User: Which surface of the YcfA-like protein does this nanobody cover?

Target: MNMLNARHLKTLSLIFSVPTPSALEWRKIEVLFIALGAKVSEGKGSRVRFEINNVVASFHRPHPDKEAKIYQVRDAKTFLETIGVKP

Starting nanobody: QVQLQESGGGLVQAGGSLRLSCTTSGFTSPIIALSWFRQAPGEEREFVGEIQTVFGTTRYADSVKGRFTISRDNAKNTFYLQMNSLKTEDTAVYYCARRRPRASQSVRAEDFDPWGQGTQVTVSS

In silico complex, binder last:
């Protein structure tokens, strides 16, 4: 269950890297959250919500770019830290 | 519903080794951090060590560092405490406990839920 695959681990590593990456694709972040057991709720438009252990984070999927905005990567890091995930 | 259950305790001679297991059941959300504690008669519970399941990082109390190792077998929903070079001072009831979501990184008992029932480890000289 916890056994994230190599792609998940790379994404996780990138989220915590310094400087915050500008080329990390949003879909990889989303896949990582799902692999960590997140409950996913779709909202209006590009809105998406993730819940792990009663901690919720909301995002807008980037459009038209594939890459997550730097602030979204930072928000992803904050979400992970809040649920207790840190290097 | 959610449960942690320790097993593997027993009597062992000083210098020996023992492996404790903590089996998890009923969890619908991931366990992000799992800790081991111990309690000797008349003493408060003492932190032994913790594994953060996502990065696989571990930390240990100074008194057991280098002798104890925490690991996980995800396929069996089980965490382990491998105890080597045991000393009579290690005699205690050992508990596993899940760190609460959003809990601080402290080792205070209030930061953990649920707890296992405990398993007795007795180290004879």
């Amino acid at each position: 269950m916890n056994m994230l695959n190599a792609r998940h681990l790379k994404t996780l590593s990138l989220i915590f890297s310094v400087p915050t990456p500008s080329a990390l694709e949003w879909r990889k972040i989303e896949v990582l959250f799902i692999a960590l057991g997140a409950k996913v709720s779709e909202g209006k438009g590009s809105r998406v919500r993730f819940e792990i252990n009663n901690v919720v984070a909301s995002f807008h999927r980037p459009h038209p770019d594939k890459e997550a905005k730097i602030y979204q990567v930072r928000d992803a890091k904050t979400f992970l830290e809040t649920i207790g995930v840190k290097p | 519903q959610v449960q942690l259950q320790e097993s593997g305790g027993g009597l062992v001679q000083a210098g020996g080794s023992l492996r404790l297991s903590c089996t998890t059941s009923g969890f619908t959300s991931p366990i992000i951090a799992l800790s081991w504690f111990r309690q000797a008669p008349g003493e408060e519970r003492e932190f032994v060590g913790e594994i953060q399941t996502v990065f696989g990082t571990t930390r240990y109390a100074d008194s057991v560092k280098g002798r104890f190792t925490i690991s996980r077998d995800n396929a069996k929903n089980t965490f382990y405490l491998q105890m080597n070079s045991l000393k009579t001072e290690d005699t205690a009831v050992y508990y596993c406990a899940r760190r609460r979501p959003r809990a601080s990184q402290s080792v205070r008992a209030e930061d953990f839920d649920p707890w296992g029932q405990g398993t007795q480890v007795t180290v004879s000289s």

Model: It covers a largely hydrophobic patch where both ends of the target chain meet helical residues such as L12 and L36, bordered by the target's polar N53 and K86. Both chains are numbered sequentially, without an antibody numbering scheme. All structures and changes in binding described here are computed, not measured.

User: What does I32→R do in the binder's CDR1?

Model: It is predicted to destabilize the complex severely. In the parent, meaning the best design so far, I32 rests against target I83, G84 and V85. The variant has no reliable pose, plausibly because a long, charged side chain suits this nonpolar spot poorly.

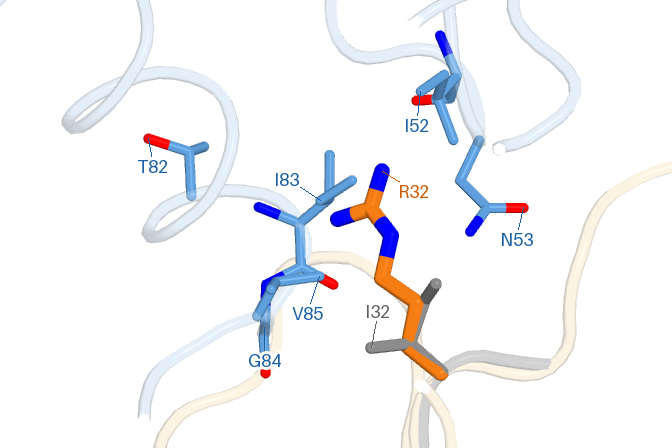
I32→R is laid onto the parent's pose near target I83, G84 and V85, with the old side chain gray, the new one orange and target residues blue. Dashes in these pictures mark polar contacts in a single prediction; some don't hold up in repeat predictions, and the text doesn't count them.

User: And S29→N/V54→L, in CDR1 and CDR2?

Model: The pair is predicted to destabilize the complex greatly. In the parent, S29 hydrogen-bonds to target N53, and V54 sits against target L36 and V85. The variant cannot be placed with confidence, and neither replacement can be blamed alone.

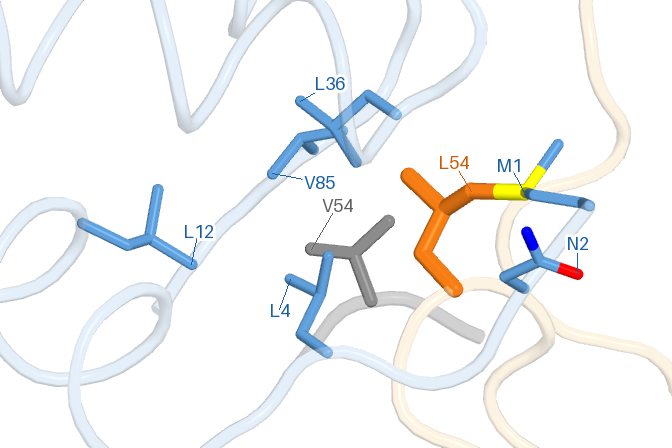
V54→L is shown with target L4, L12, L36 and V85.

User: How does R102→K fare in CDR3?

Model: Predicted stability is about unchanged, so the parent stays. Lysine leans on target V55 as arginine does, suggesting that either long, positive side chain serves here.

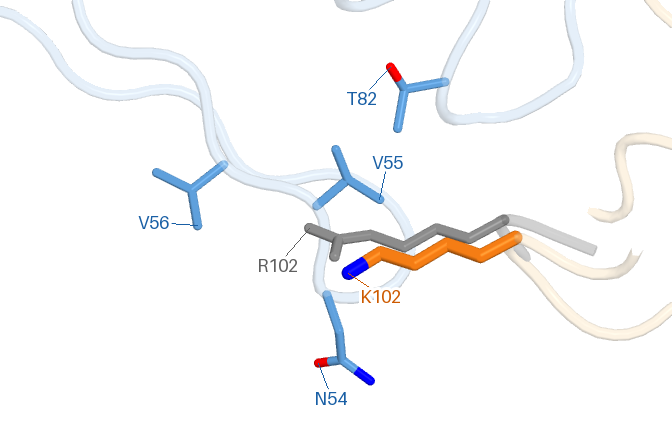
R102→K appears beside target N54, V55 and T82.

User: What about S104→G, further along that loop?

Model: It is predicted to be essentially neutral and is not kept. Neither serine nor glycine makes lasting contact with the target.

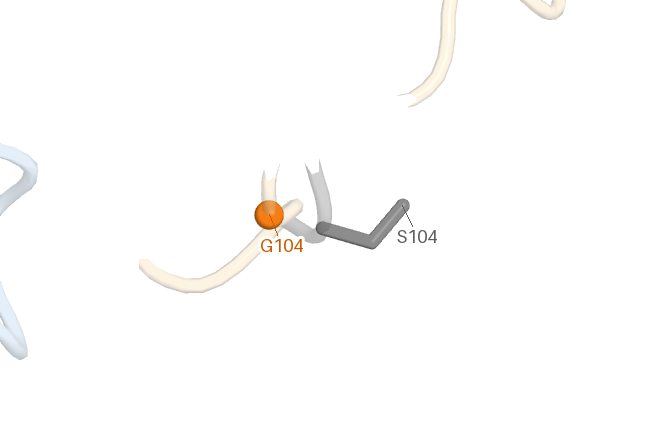
S104→G is shown with no target residue close enough to draw.

User: What happens with P101→L?

Model: A large destabilization is predicted. The parent's CDR3 proline lies against target N53, while the leucine variant has no dependable pose. Proline's ring may hold the loop in shape, or leucine may be too bulky.

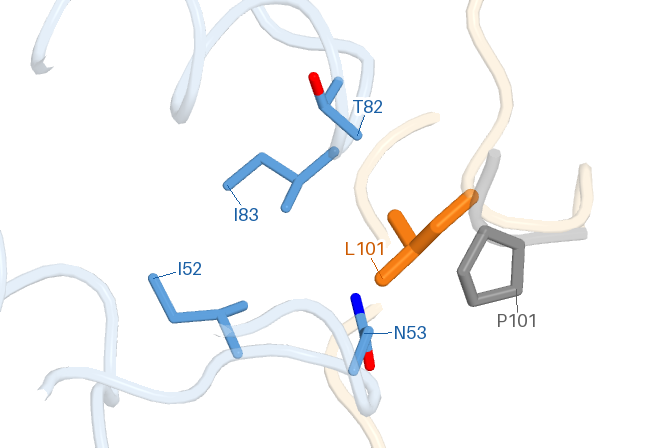
P101→L is overlaid on the parent's pose near target I52, N53, T82 and I83.

User: And the CDR3 pair S104→G/Q105→D?

Model: This variant is predicted to stabilize the complex and becomes the parent, carrying both replacements forward. Binder Q105 only grazes target K86, whereas the negative aspartate forms a salt bridge with it. G104 still has no steady contact and is neutral alone, so the aspartate probably supplies the gain.

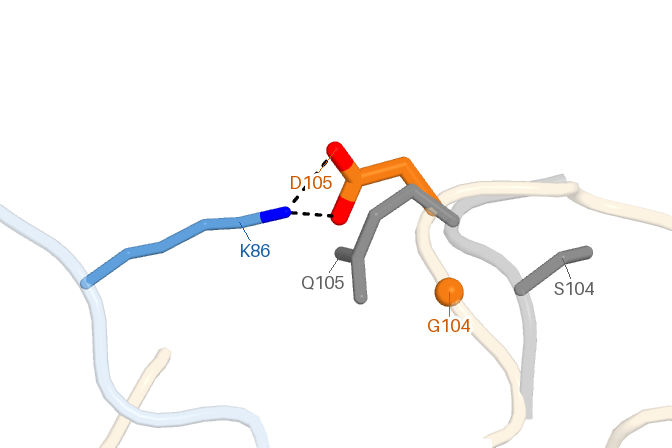
S104→G/Q105→D is shown with target K86.

User: What does S29→K do?

Model: It is predicted to destabilize the complex. Serine's hydrogen bond and packing with target N53 give way to a glancing contact with target K39, a like charge. Binder P30 trades target I52 and N53 for L36, which binder V54 no longer touches, so the disturbance seems to spread beyond one residue.

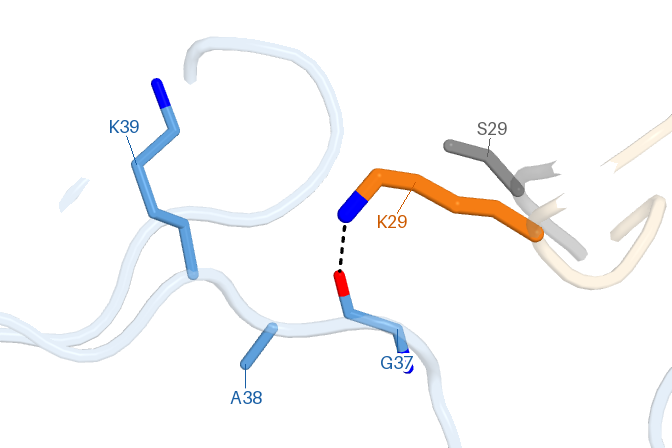
S29→K is shown near target G37, A38 and K39, with the old binder laid onto the new pose.

User: How about F55→V in CDR2?

Model: Valine is predicted to stabilize the complex, and this variant is the new parent. Phenylalanine touches target L12, F16, V85, K86 and P87, of which valine keeps only P87. However, binder V54 gains target M1 and L4, and binder P101 moves from target N53 to target V55. The smaller side chain may let the binder settle more comfortably, even though its S29 loses the hydrogen bond to target N53 and its I32 leaves target I83.

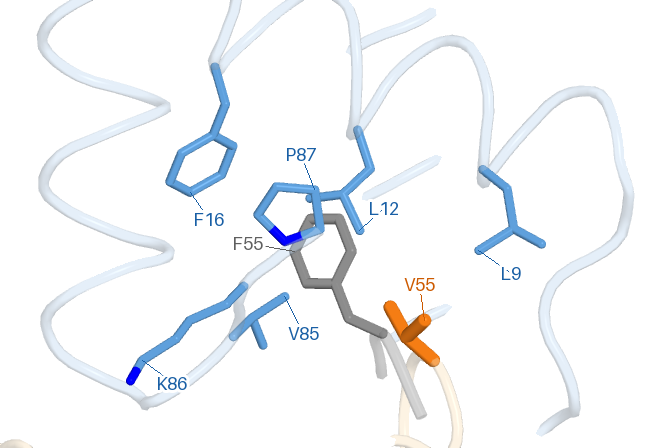
F55→V is shown among target L12, F16, V85, K86 and P87.

User: What about Q52→A, also in CDR2?

Model: The prediction is a strongly destabilized complex. The parent's Q52 hydrogen-bonds to the backbone of target K86. Alanine's methyl group cannot do that, which may be why no trustworthy pose emerges.

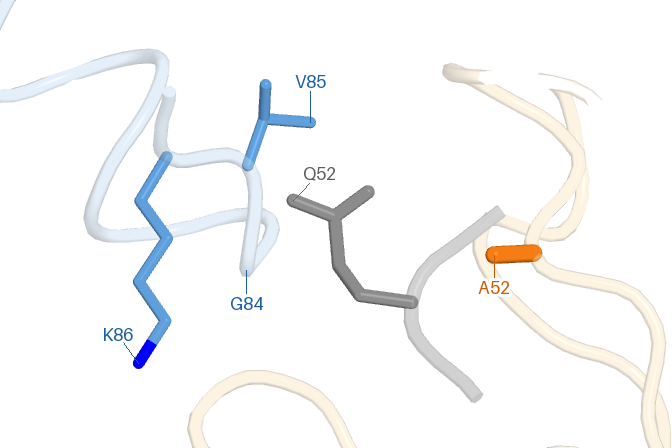
Q52→A appears beside target G84, V85 and K86.

User: And P30→I in CDR1?

Model: It is predicted to destabilize the complex markedly. Proline rests on target M1 and I52. Isoleucine keeps the backbone hydrogen bond to target N53 but lies against target N2 and L36, bonding to the latter's backbone. Although CDR3 gains contacts, binder S29 leaves target N53, binder V54 leaves target M1, and binder Q52 loses its bond to target K86. The new contacts seem to come at the cost of better ones.

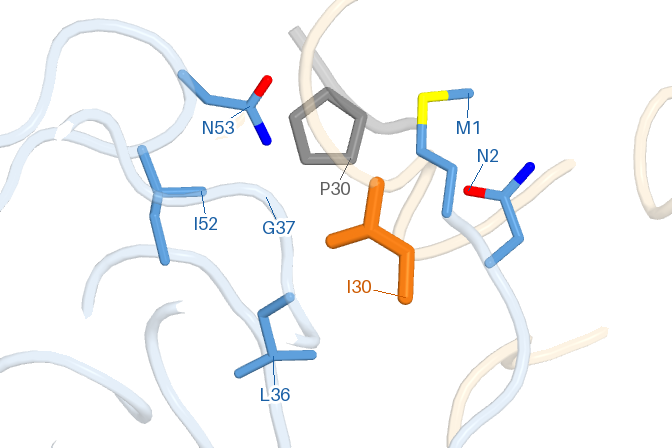
P30→I is shown with target M1, N2, L36, I52 and N53.

User: What comes of S29→Q?

Model: Stabilization is predicted, and Q29 is carried into the parent. Serine by now merely touches target N53, while glutamine both touches it and hydrogen-bonds to its backbone. The longer, neutral side chain probably spans a gap that serine cannot.

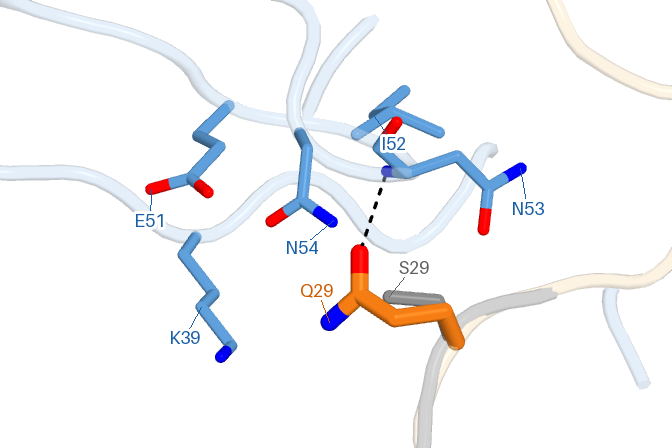
S29→Q is shown near target E51, I52, N53 and N54.

User: How does R102→I compare?

Model: It is predicted to destabilize the complex sharply. In this parent, R102 lies against target T82, and their backbones share a hydrogen bond. The variant's placement is uncertain. Isoleucine branches close to the backbone and is uncharged, so it may lack a flexibility or charge that arginine and lysine share.

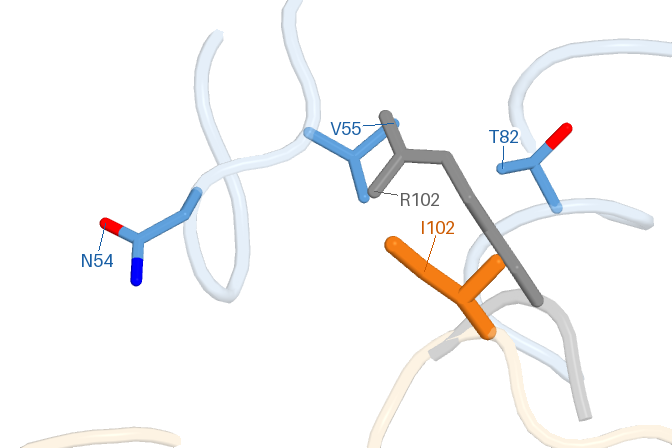
R102→I appears with target N54, V55 and T82.

User: What about Q29→H?

Model: Histidine is predicted to destabilize the complex greatly. It still touches target N53 but lacks glutamine's hydrogen bond to that backbone, and the binder's P101 and R102 change contacts too. The rigid ring may be unable to aim a donor as glutamine does.

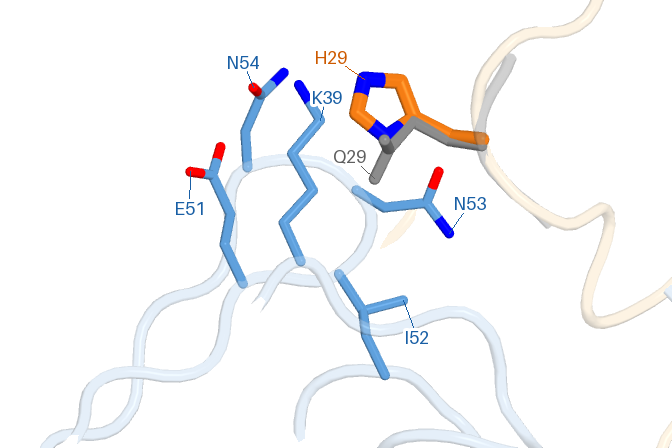
Q29→H is shown beside target E51, I52, N53 and N54.

User: And Q52→F?

Model: Here the model predicts severe destabilization, with no convincing pose. Phenylalanine cannot make glutamine's hydrogen bond to the target K86 backbone. Since small and large nonpolar replacements both fare badly, that bond is the likely requirement.

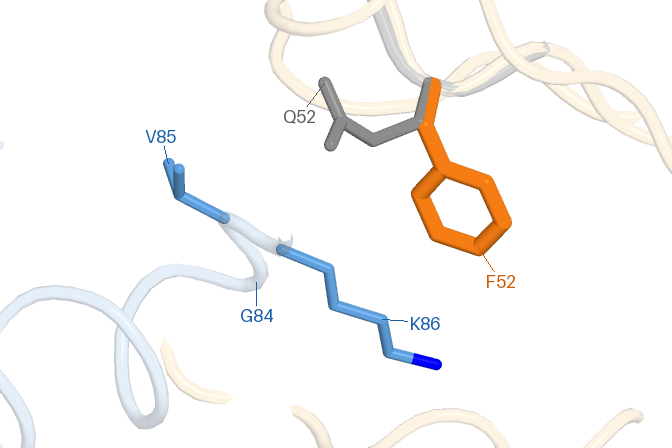
Q52→F is laid onto the parent's pose by target G84, V85 and K86.

User: What does V55→W do in the binder?

Model: It is predicted to destabilize the complex heavily. Tryptophan keeps valine's contact with target P87 and adds target L12, F16 and K86. Meanwhile binder V54 loses target L4, and binder P101 returns to target N53. This resembles the phenylalanine arrangement, suggesting that a large ring gains local contact at the expense of overall fit.

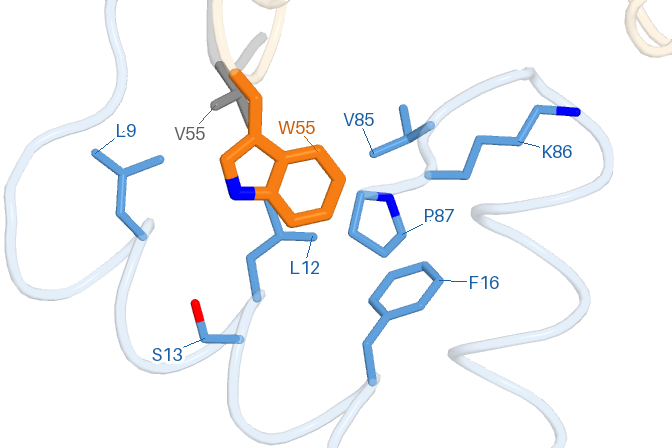
V55→W is shown among target L12, F16, K86 and P87.

User: How does P30→I fare on the present parent?

Model: Strong destabilization is again predicted. Isoleucine touches target G37 in place of I52, keeping its backbone bond to target N53. Binder Q29 and Q52 both lose their hydrogen bonds, so proline probably helps position residues beyond its own loop.

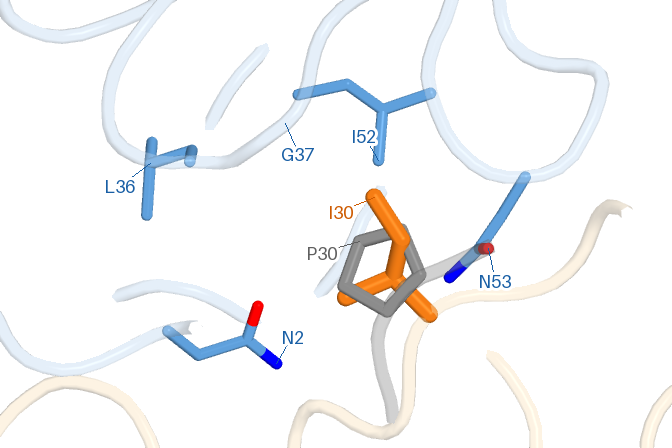
P30→I appears with target L36, G37, I52 and N53.

User: And V55→E in the binder?

Model: Glutamate is predicted to destabilize the complex drastically. Valine sits against target P87, while the variant cannot be reliably placed. A carboxylate is probably costly to bury beside this hydrophobic patch, even with target K86 nearby.

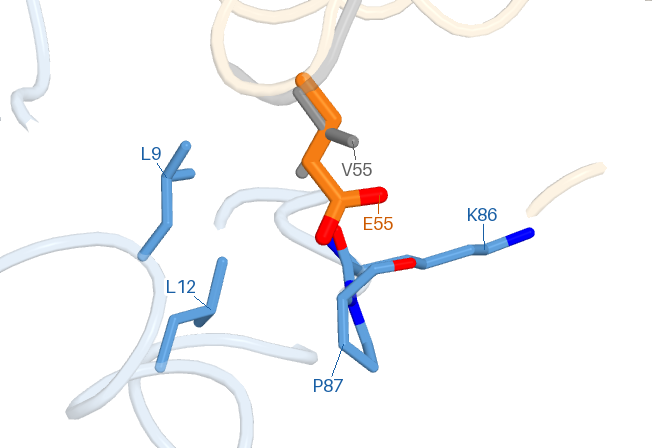
V55→E is overlaid on the parent's pose near target L9, L12, K86 and P87.

User: What about Q29→F/V54→I?

Model: Together they are predicted to destabilize the complex greatly, leaving the pose unresolved. Phenylalanine cannot reproduce glutamine's bond to target N53, and isoleucine adds bulk where valine fits against target L4, L36 and V85. Either or both could be responsible.

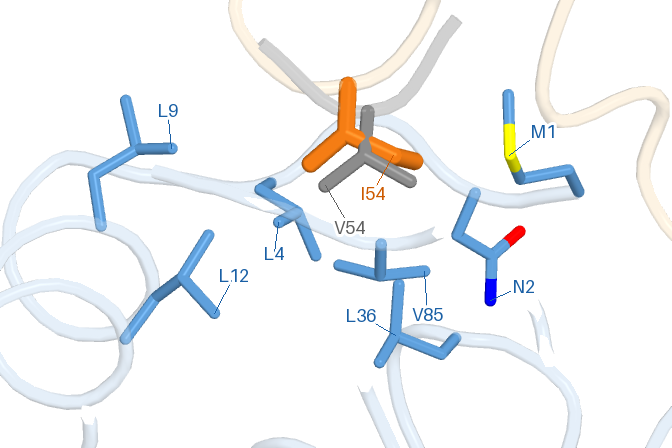
V54→I is shown with target L4, L12, L36 and V85.

User: Which design is best overall?

Model: The one carrying S29→Q/F55→V/S104→G/Q105→D. These replacements together are predicted to stabilize the complex greatly relative to the start, and the interface is modelled with confidence.

Its sequence: QVQLQESGGGLVQAGGSLRLSCTTSGFTQPIIALSWFRQAPGEEREFVGEIQTVVGTTRYADSVKGRFTISRDNAKNTFYLQMNSLKTEDTAVYYCARRRPRAGDSVRAEDFDPWGQGTQVTVSS

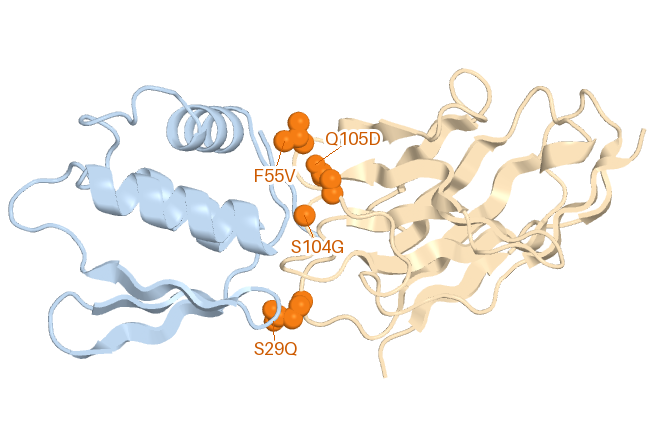
The whole final complex shows the target in pale blue, the binder in pale orange and the side chains that differ from the start as orange spheres.

User: So what does this target want from a binder?

Model: The predictions favor compact nonpolar side chains flanked by well-placed polar ones. Binder I32 covers target G84 and V85, binder V54 meets target L4, L36 and V85, and binder V55 rests on target P87. Around them, glutamines at binder positions 29 and 52 bond to the backbones of target N53 and K86, while an aspartate at binder position 105 pairs with that lysine's charge. The predictions also favor keeping the binder's prolines at 30 and 101 and a long, positive residue at 102.

In the binder, they argue against arginine at 32, lysine or histidine at 29, nonpolar residues at 52, branched hydrophobic residues at 30, 101 or 102, and glutamate or large rings at 55. Larger residues at 54 appear only in pairs, so their own effect remains open. On this surface, a side chain that touches more of the target can still weaken predicted binding, apparently by unsettling the contacts around it.